# Nanobody mutations against ADP-ribosylation factor-like protein 9

Target, ADP-ribosylation factor-like protein 9: KQNKQILVLGLDGAGKTSVLHSLAANRVQHSVAPTLGFNAVCISTEDSQMEFLEIGGSEPFRSHWEMYLSKGLLLIFVVDSADHNRLPEAKKYLHQLIEASPDLPLVVFAHKQDLEAAYHITDIHDALALSEVGNDRKLFLFGTQVTKNGSEIPSTLQDAKDLIAHLATSM

Starting nanobody, numbered sequentially along the chain: QVQLQESGGGLVQAGGSLRLSCKASGIDFSDFLVTWYRQAPGKERELVALIDIFGNPFTVDSVKGRFTISRDNVQNTVYLEMNNLKPEDTAVYYCNAKDQSTGEAYWGQGTQVTVSS

Structure prediction before any mutation:
């Protein structure tokens, strides 16, 4: 009954794949060849396996995001913290997803915090208008960083991974 | 120099209450995600609760309704209020703070909580 997927969404270039690989800690199992920009990864925890579904973030794929919400256990939305000009676009699509899925827990990654141009997570919170969301659903915002691929998981991402694992098994 | 100092642990009867404190020096907690983890003998460290810089709390299901995390940024302190304690809550409790921009993490030394049946 809890075999739903964790959805990984966000605009193209936000870093969805890098976040997913970091959550997998270099233990990526490819279960599906990408179709329409999909990438499915199973990550094992002590208590369960979590299936993540990354869906392409370029404009042609965004229309497909809502189709998968009913299959979602939890929504991860990844934002490029240094892509200032597209934050309004990210906000637009995030709020469309929120409206389409009123009960789905939301984890937002303010990604690429290692970049000098990155907005601080308080600025990302404001830019995405997350104050309008948090009272009605479980909402968590994490600052995350790009690492030199594969060697270690950023410590803030480990907290998010632990939280996600608990959310996935809480039913 | 950064220090996280936990306090408030001890021995308590099942059903009792404790309040853990984590006080920071050398950093400003208002900029940090703060997490309580616990580790029972022979077990891996596990998440108990966290609170983000916006004050949004999370507690794991095993302690939901019994534990409450809160932060007081003026006193640079995060609290874990533990009510209706059970023997399975026995563990060393660790405070952790993470800078969300850099990913740098700081740990306290831990405080023992022992719940007798």
């Amino acid at each position: 009954k809890q075999n739903k997927q964790i959805l990984v969404l966000g605009l193209d270039g936000a870093g969805k794949t890098s976040v997913l690989h970091s959550l997998a800690a270099n233990r990526v199992q490819h279960s599906v060849a990408p179709t329409l920009g999909f990438n499915a990864v199973c990550i094992s925890t002590e208590d369960s396996q979590m299936e993540f579904l990354e869906i392409g973030g370029s404009e042609p794929f965004r229309s497909h995001w809502e189709m998968y919400l009913s299959k979602g256990l939890l929504l991860i939305f990844v934002v490029d913290s240094a892509d200032h000009n597209r934050l309004p676009e990210a906000k637009k699509y995030l709020h469309q997803l929120i409206e389409a899925s009123p009960d789905l827990p939301l984890v937002v990654f303010a990604h690429k915090q290692d970049l000098e141009a990155a907005y601080h997570i308080t600025d990302i919170h404001d830019a995405l208008a997350l104050s309008e969301v948090g009272n009605d659903r479980k909402l968590f915002l994490f600052g995350t960083q790009v690492t030199k691929n594969g060697s270690e998981i950023p410590s803030t991402l480990q907290d998010a991974k632990d939280l996600i694992a608990h959310l996935a098994t809480s039913m | 120099q950064v220090q996280l100092q936990e306090s408030g642990g001890g021995l308590v009867q099942a059903g009792g209450s404790l309040r853990l404190s984590c006080k920071a020096s050398g950093i400003d907690f208002s900029d940090f995600l703060v997490t309580w983890y616990r580790q029972a003998p022979g077990k891996e460290r596990e998440l108990v609760a966290l609170i983000d810089i916006f004050g949004n709390p999370f507690t794991v299901d095993s302690v939901k309704g019994r534990f409450t995390i809160s932060r007081d940024n003026v006193q640079n302190t995060v609290y874990l209020e533990m009510n209706n304690l059970k023997p399975e809550d026995t563990a060393v409790y660790y405070c952790n703070a993470k800078d969300q921009s850099t990913g740098e993490a700081y740990w306290g030394q831990g405080t023992q909580v022992t719940v007798s049946s």

All structures and binding outcomes here were computed rather than measured.

## D52Y/F58W/A105Y

The variant D52Y/F58W/A105Y was predicted to bind far worse than the starting design. In CDR2, Phe58 had rested against target Phe140, Leu163, His166 and Leu167, while Asp52 only grazed target Leu141. Ala105 in CDR3 had similarly faint contact with target Ser155. Three larger side chains may have crowded the interface, but the variant could not be placed reliably, and no single mutation could be blamed.

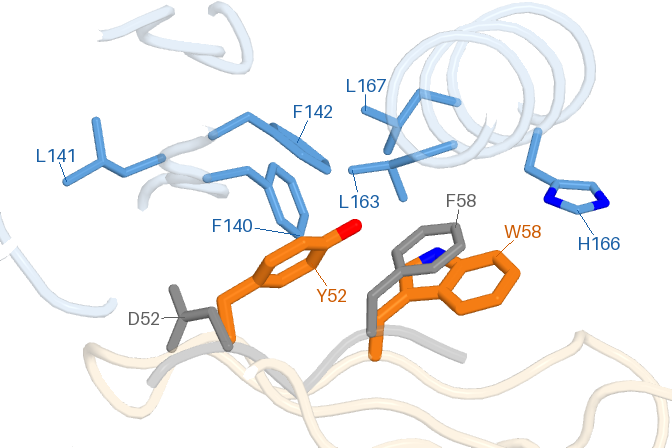
F58W and D52Y near target Phe140, Leu141, Leu163 and His166, with old side chains gray, new ones orange and target residues blue. Dashes in these pictures mark polar contacts in a single prediction; the text follows the consensus of the predictions, so the two can differ.

## Q100L

Predicted affinity decreased sharply with Q100L in CDR3. Gln100 had lain against target Ile121 and hydrogen-bonded to the backbone of target Gly143, while its own backbone bonded to target Gln145. No dependable complex emerged with leucine, whose side chain cannot form hydrogen bonds, suggesting that the glutamine amide mattered.

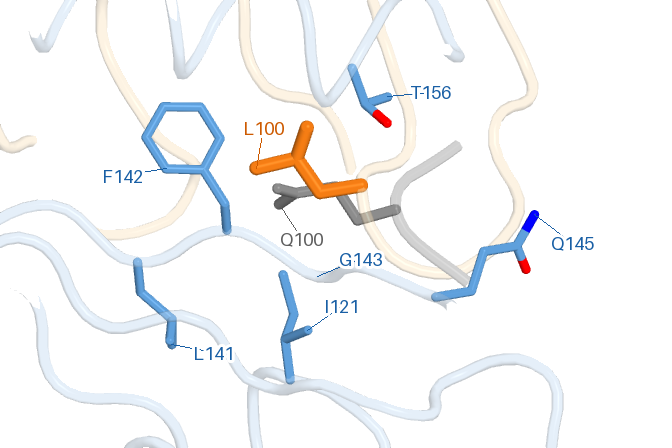
Q100L with target Ile121, Gly143 and Gln145.

## K98R

K98R in CDR3 was predicted to stabilize the complex and was carried forward as the best design so far. Arginine kept the lysine's salt bridge to target Asp159 and added hydrogen bonds to the target backbone at Gly143 and Thr156. Its guanidinium group can serve several acceptors at once, which apparently outweighed the loss of hydrogen bonds from binder Thr35 and Tyr37 to Asp159, and from binder Gly103 to target Ser155.

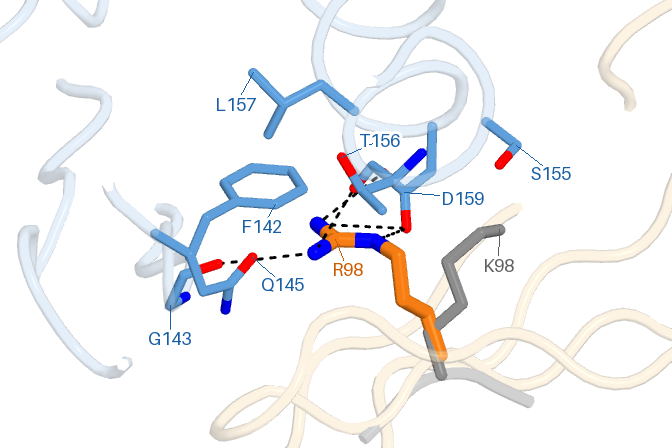
K98R with target Gly143, Ser155, Thr156 and Asp159.

## L33F

Adding L33F in CDR1 gave a much poorer predicted binder than K98R alone. Phenylalanine touched target Phe142 and Asp159 as leucine had. However, binder Arg98 traded its bonds to the target backbone at Gly143 and Thr156 for one at Ser155, and binder Phe54 left target Ile121. The bulkier ring may have displaced its neighbors.

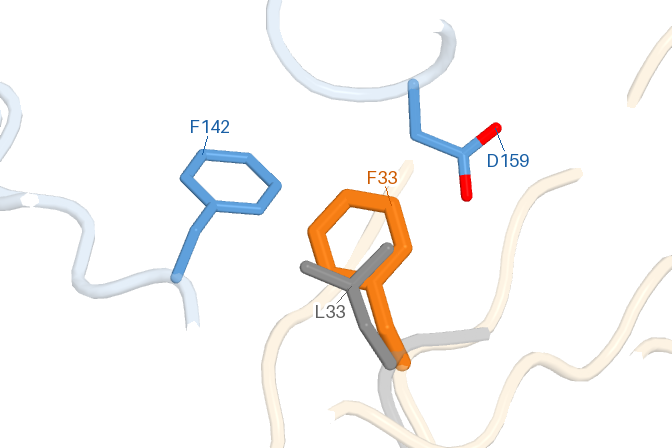
L33F beside target Phe142 and Asp159.

## T102S

T102S left predicted affinity essentially unchanged and was not kept. Threonine and serine both only brushed target Gln145, so the methyl group removed from this CDR3 position probably contributed little.

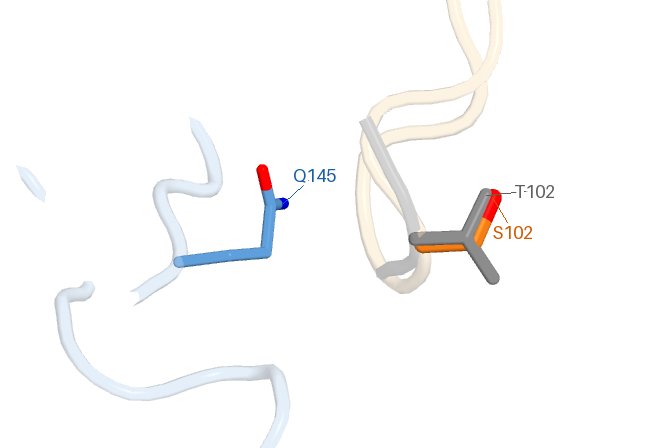
T102S beside target Gln145.

## G103Q

The G103Q variant was predicted to bind about as well as the best design so far, which remained K98R. Glycine in CDR3 had scarcely reached the target, whereas glutamine lay against target Gln113, Gly143 and Gln145. Binder Ser101 gained a hydrogen bond to target His120, but the backbones of binder Gln100 and Ser101 lost theirs to Gln145. The gains and losses may have canceled.

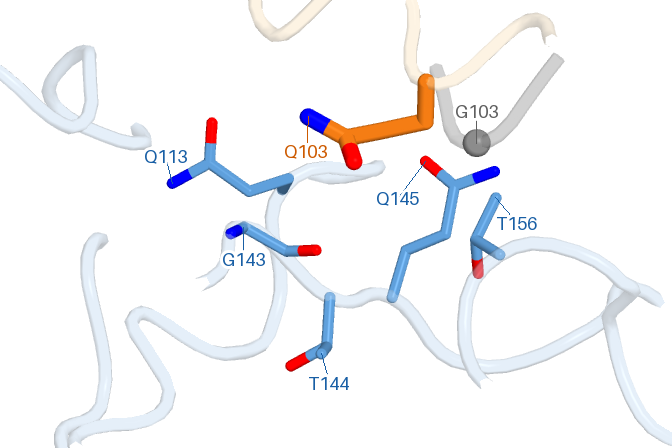
G103Q with target Gln113, Gly143 and Gln145.

## L50S/N56I/G103S

Together, L50S/N56I/G103S were predicted to destabilize the complex severely. In CDR2, Leu50 had contacted target Leu163, and Asn56 had met target Phe140 while hydrogen-bonding to the target backbone at Leu139. Binder Gly103 had been peripheral. Losing both a hydrophobic contact and a hydrogen-bonding amide was a plausible cause, though the modelled arrangement was too uncertain to confirm it.

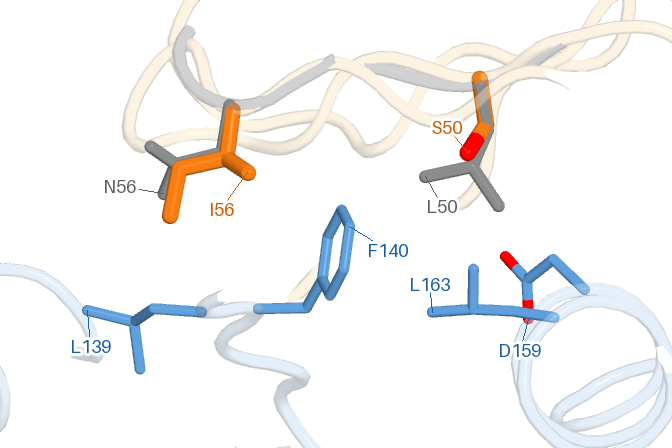
N56I and L50S, overlaid on the earlier design's pose, with target Leu139, Phe140 and Leu163.

## D31N

D31N in CDR1 made no appreciable difference to predicted affinity and was not retained. Both side chains hydrogen-bonded to target His120, suggesting that this contact did not need a negative charge.

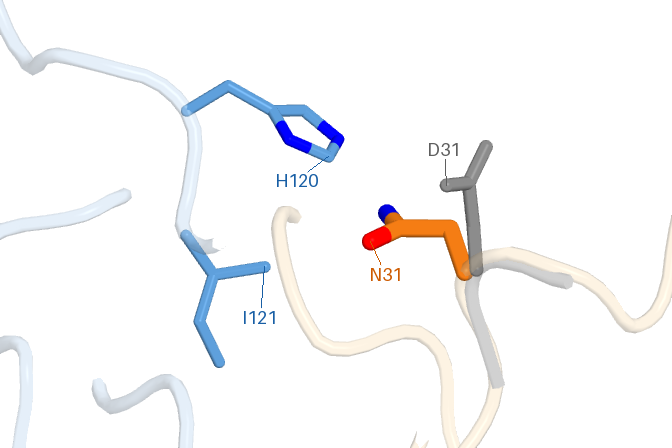
D31N near target His120 and Ile121.

## F54R/Q100R/G103I

With F54R/Q100R/G103I, predicted affinity decreased greatly. Binder Phe54 had nestled among target Ile121, Thr122, His125 and Leu141, and binder Gln100 had also touched Ile121. Two arginines would bring positive charge to this partly hydrophobic patch, while isoleucine would add bulk at the lightly engaged position 103. Without a trustworthy model of the complex, these explanations remained tentative.

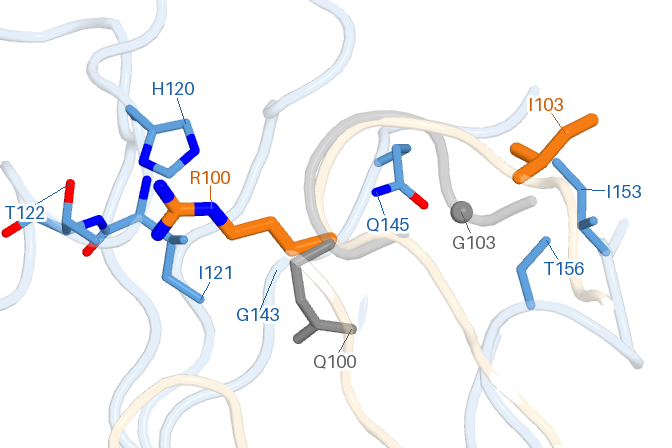
Q100R and G103I, superimposed on the earlier design's pose, with target Ile121, Gly143 and Gln145.

## F54L/N56Y/F58R

F54L/N56Y/F58R produced a far poorer predicted binder than the best design so far. It removed the CDR2 rings facing target Ile121 and Phe140, along with the amide that bonded to the target backbone at Leu139. The nanobody could not be positioned with confidence, so the new contacts and each mutation's share of the loss were unknown.

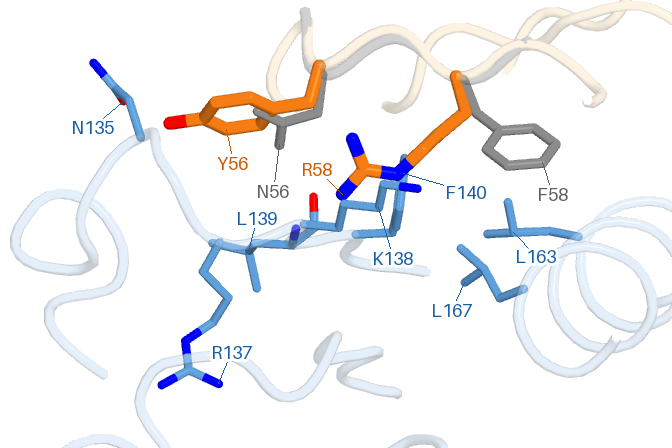
F58R and N56Y, laid onto the earlier design's pose, with target Lys138, Leu139, Phe140 and Leu163.

## F58I/R98N/Q100H

The combination F58I/R98N/Q100H was predicted to bind much worse. It took away the ring against target Phe140 and His166, the charge paired with target Asp159, and the glutamine bonded to target Gly143. Disturbing CDR2 and CDR3 together may have left too little to anchor the nanobody, for which no reliable placement was found.

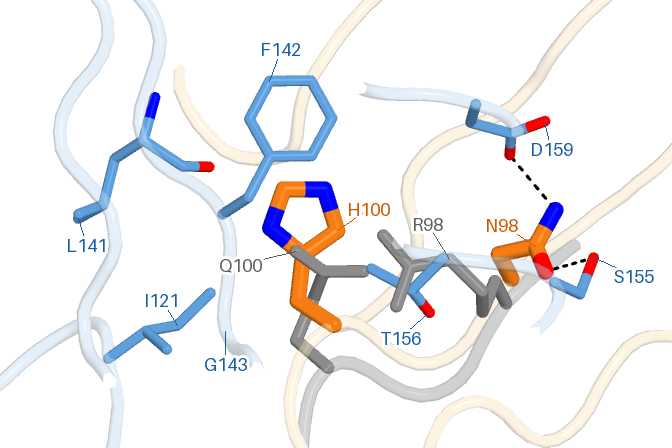
Q100H and R98N with target Ile121, Gly143, Thr156 and Asp159.

## S101Y

S101Y in CDR3 was predicted to destabilize the complex strongly. Tyrosine leaned on target His120, but the position's backbone hydrogen bond to target Gln145 disappeared. Binder Arg98 also lost its bond to target Gly143, and framework residues Tyr37 and Leu47 lost their hydrogen bond and packing, respectively, with target Asp162. Accommodating the ring may have unsettled distant parts of the interface.

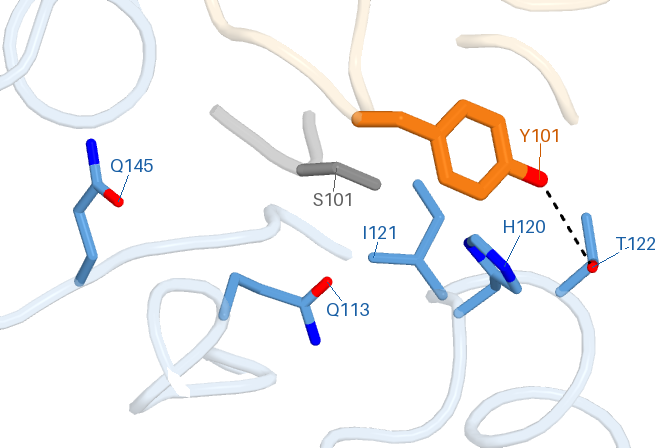
S101Y with target Gln113, His120 and Gln145.

## L33D/S101P/G103Y

A large decrease in predicted affinity followed L33D/S101P/G103Y. Binder Tyr103 gained contacts with target Gln113, Gly143, Gln145 and Thr156, but the nanobody shifted and its Arg98 lost the bond to Gly143. Binder Asp33 gave up leucine's packing and may have been repelled by target Asp159. Proline, which has no backbone NH, did not preserve serine's backbone bond to Gln145. These effects could not be separated.

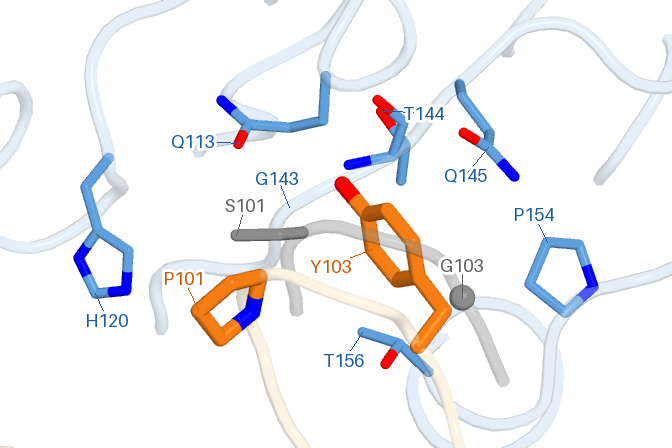
G103Y and S101P with target Gln113, His120, Gly143 and Gln145.

## D31Y/R98N/G103L

The variant D31Y/R98N/G103L was predicted to bind worse. Binder Tyr31 lost the hydrogen bond to target His120. Binder Asn98 bonded to target Ser155, Thr156 and Asp159, and binder Thr35 and Tyr37 regained their bonds to Asp159, but arginine's salt bridge and its bond to target Gly143 were gone. Leucine at 103 settled against target Gln113 and Gly143 through Gln145, while CDR3 lost its backbone bonds to Gln145. The added contacts apparently did not compensate.

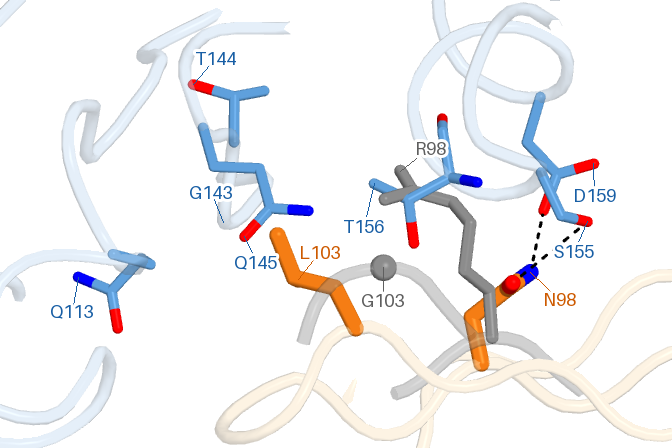
R98N and G103L with target Gln113, Gln145, Ser155, Thr156 and Asp159.

## Q100Y

Q100Y made a poorer predicted binder, leaving K98R as the best design so far. Tyrosine kept contact with target Ile121 and reached target Thr156, but it bonded to the target backbone at Leu141 instead of Gly143. Binder Arg98 lost its bonds to Gly143 and Thr156, and CDR3 its backbone bonds to target Gln145. Glutamine seemed to fit this polar network better than either leucine or the larger tyrosine.

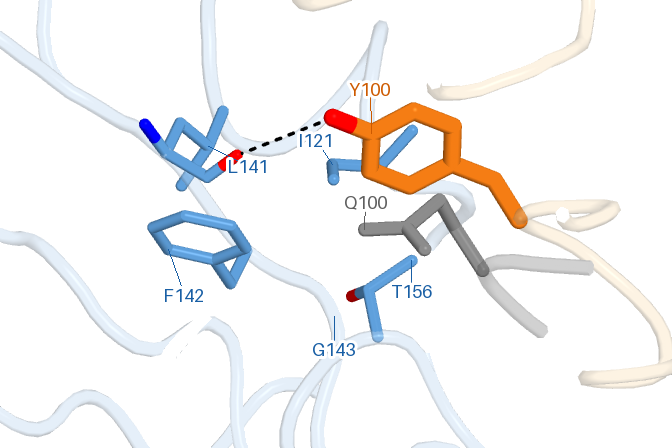
Q100Y with target Ile121, Leu141, Gly143 and Thr156.

## L33T/F58E/S101R

Predicted affinity increased with L33T/F58E/S101R, and all three mutations were kept alongside K98R. Binder Glu58 preserved phenylalanine's contacts with target Phe140, Leu163 and His166, though not Leu167, and added a salt bridge to target Lys138 and a hydrogen bond to His166. Binder Thr33 still touched target Asp159 but no longer Phe142, and binder Arg101 kept the backbone bond to target Gln145. Binder Leu50 gained packing against Phe140 and Asp159, as did binder Tyr37 against target Asp162. Glutamate's polar contacts were a plausible source of the gain, but no variant isolated them.

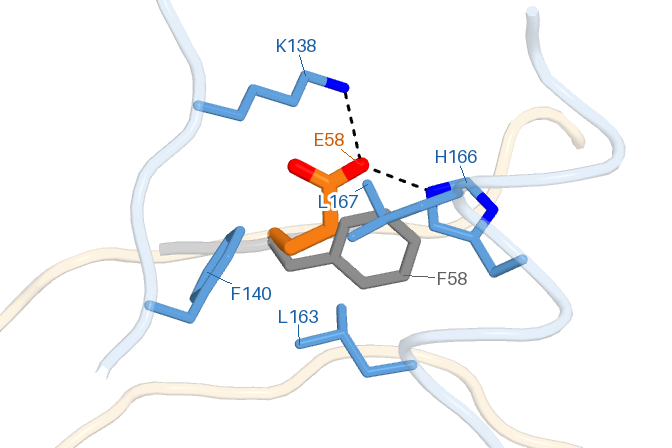
F58E with target Lys138, Phe140, Leu163, His166 and Leu167.

## L33T/F58E/K98R/S101R

The best design overall carried L33T/F58E/K98R/S101R. It was predicted to bind better than the starting nanobody, and its interface was modelled with confidence.

Final sequence: QVQLQESGGGLVQAGGSLRLSCKASGIDFSDFTVTWYRQAPGKERELVALIDIFGNPETVDSVKGRFTISRDNVQNTVYLEMNNLKPEDTAVYYCNARDQRTGEAYWGQGTQVTVSS

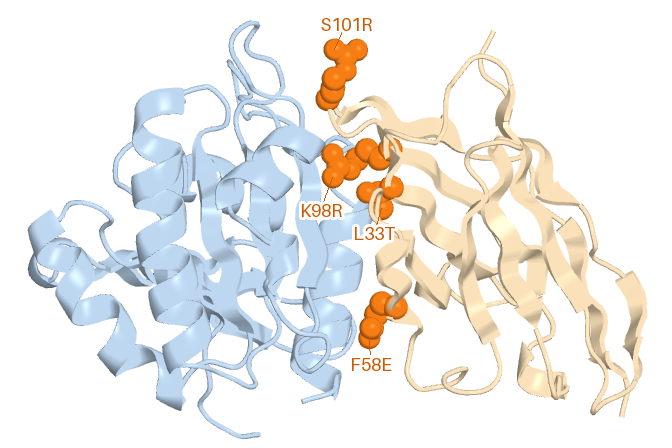
The whole final complex, with the target pale blue, the binder pale orange and side chains that differ from the start as orange spheres.

## What the predictions favored

In CDR3, the predictions favored arginine at 98, pairing with target Asp159, and glutamine at 100, with both bonding to the target backbone at Gly143. In CDR2, they favored keeping hydrophobic Ile53 and Phe54 against target Ile121, Leu50 against target Phe140 and Leu163, and the Asn56 amide at the target Leu139 backbone, although none of these was mutated alone. Position 58 accepted a glutamate that combined packing with polar contacts to target Lys138 and His166. Framework Tyr37 and Leu47 supported the interface at target Asp162.

Binder position 33 suited a modest, uncharged side chain such as leucine or threonine, and 101 accepted serine or arginine. D31N, T102S and G103Q were tolerated without predicted gain. The predictions disfavored phenylalanine at 33, leucine or tyrosine at 100, tyrosine at 101, and the combinations that replaced Leu50, Phe54, Asn56 or Arg98. New contacts from larger side chains brought no predicted benefit when they came at the cost of CDR3's hydrogen bonds to target Gly143 and Gln145.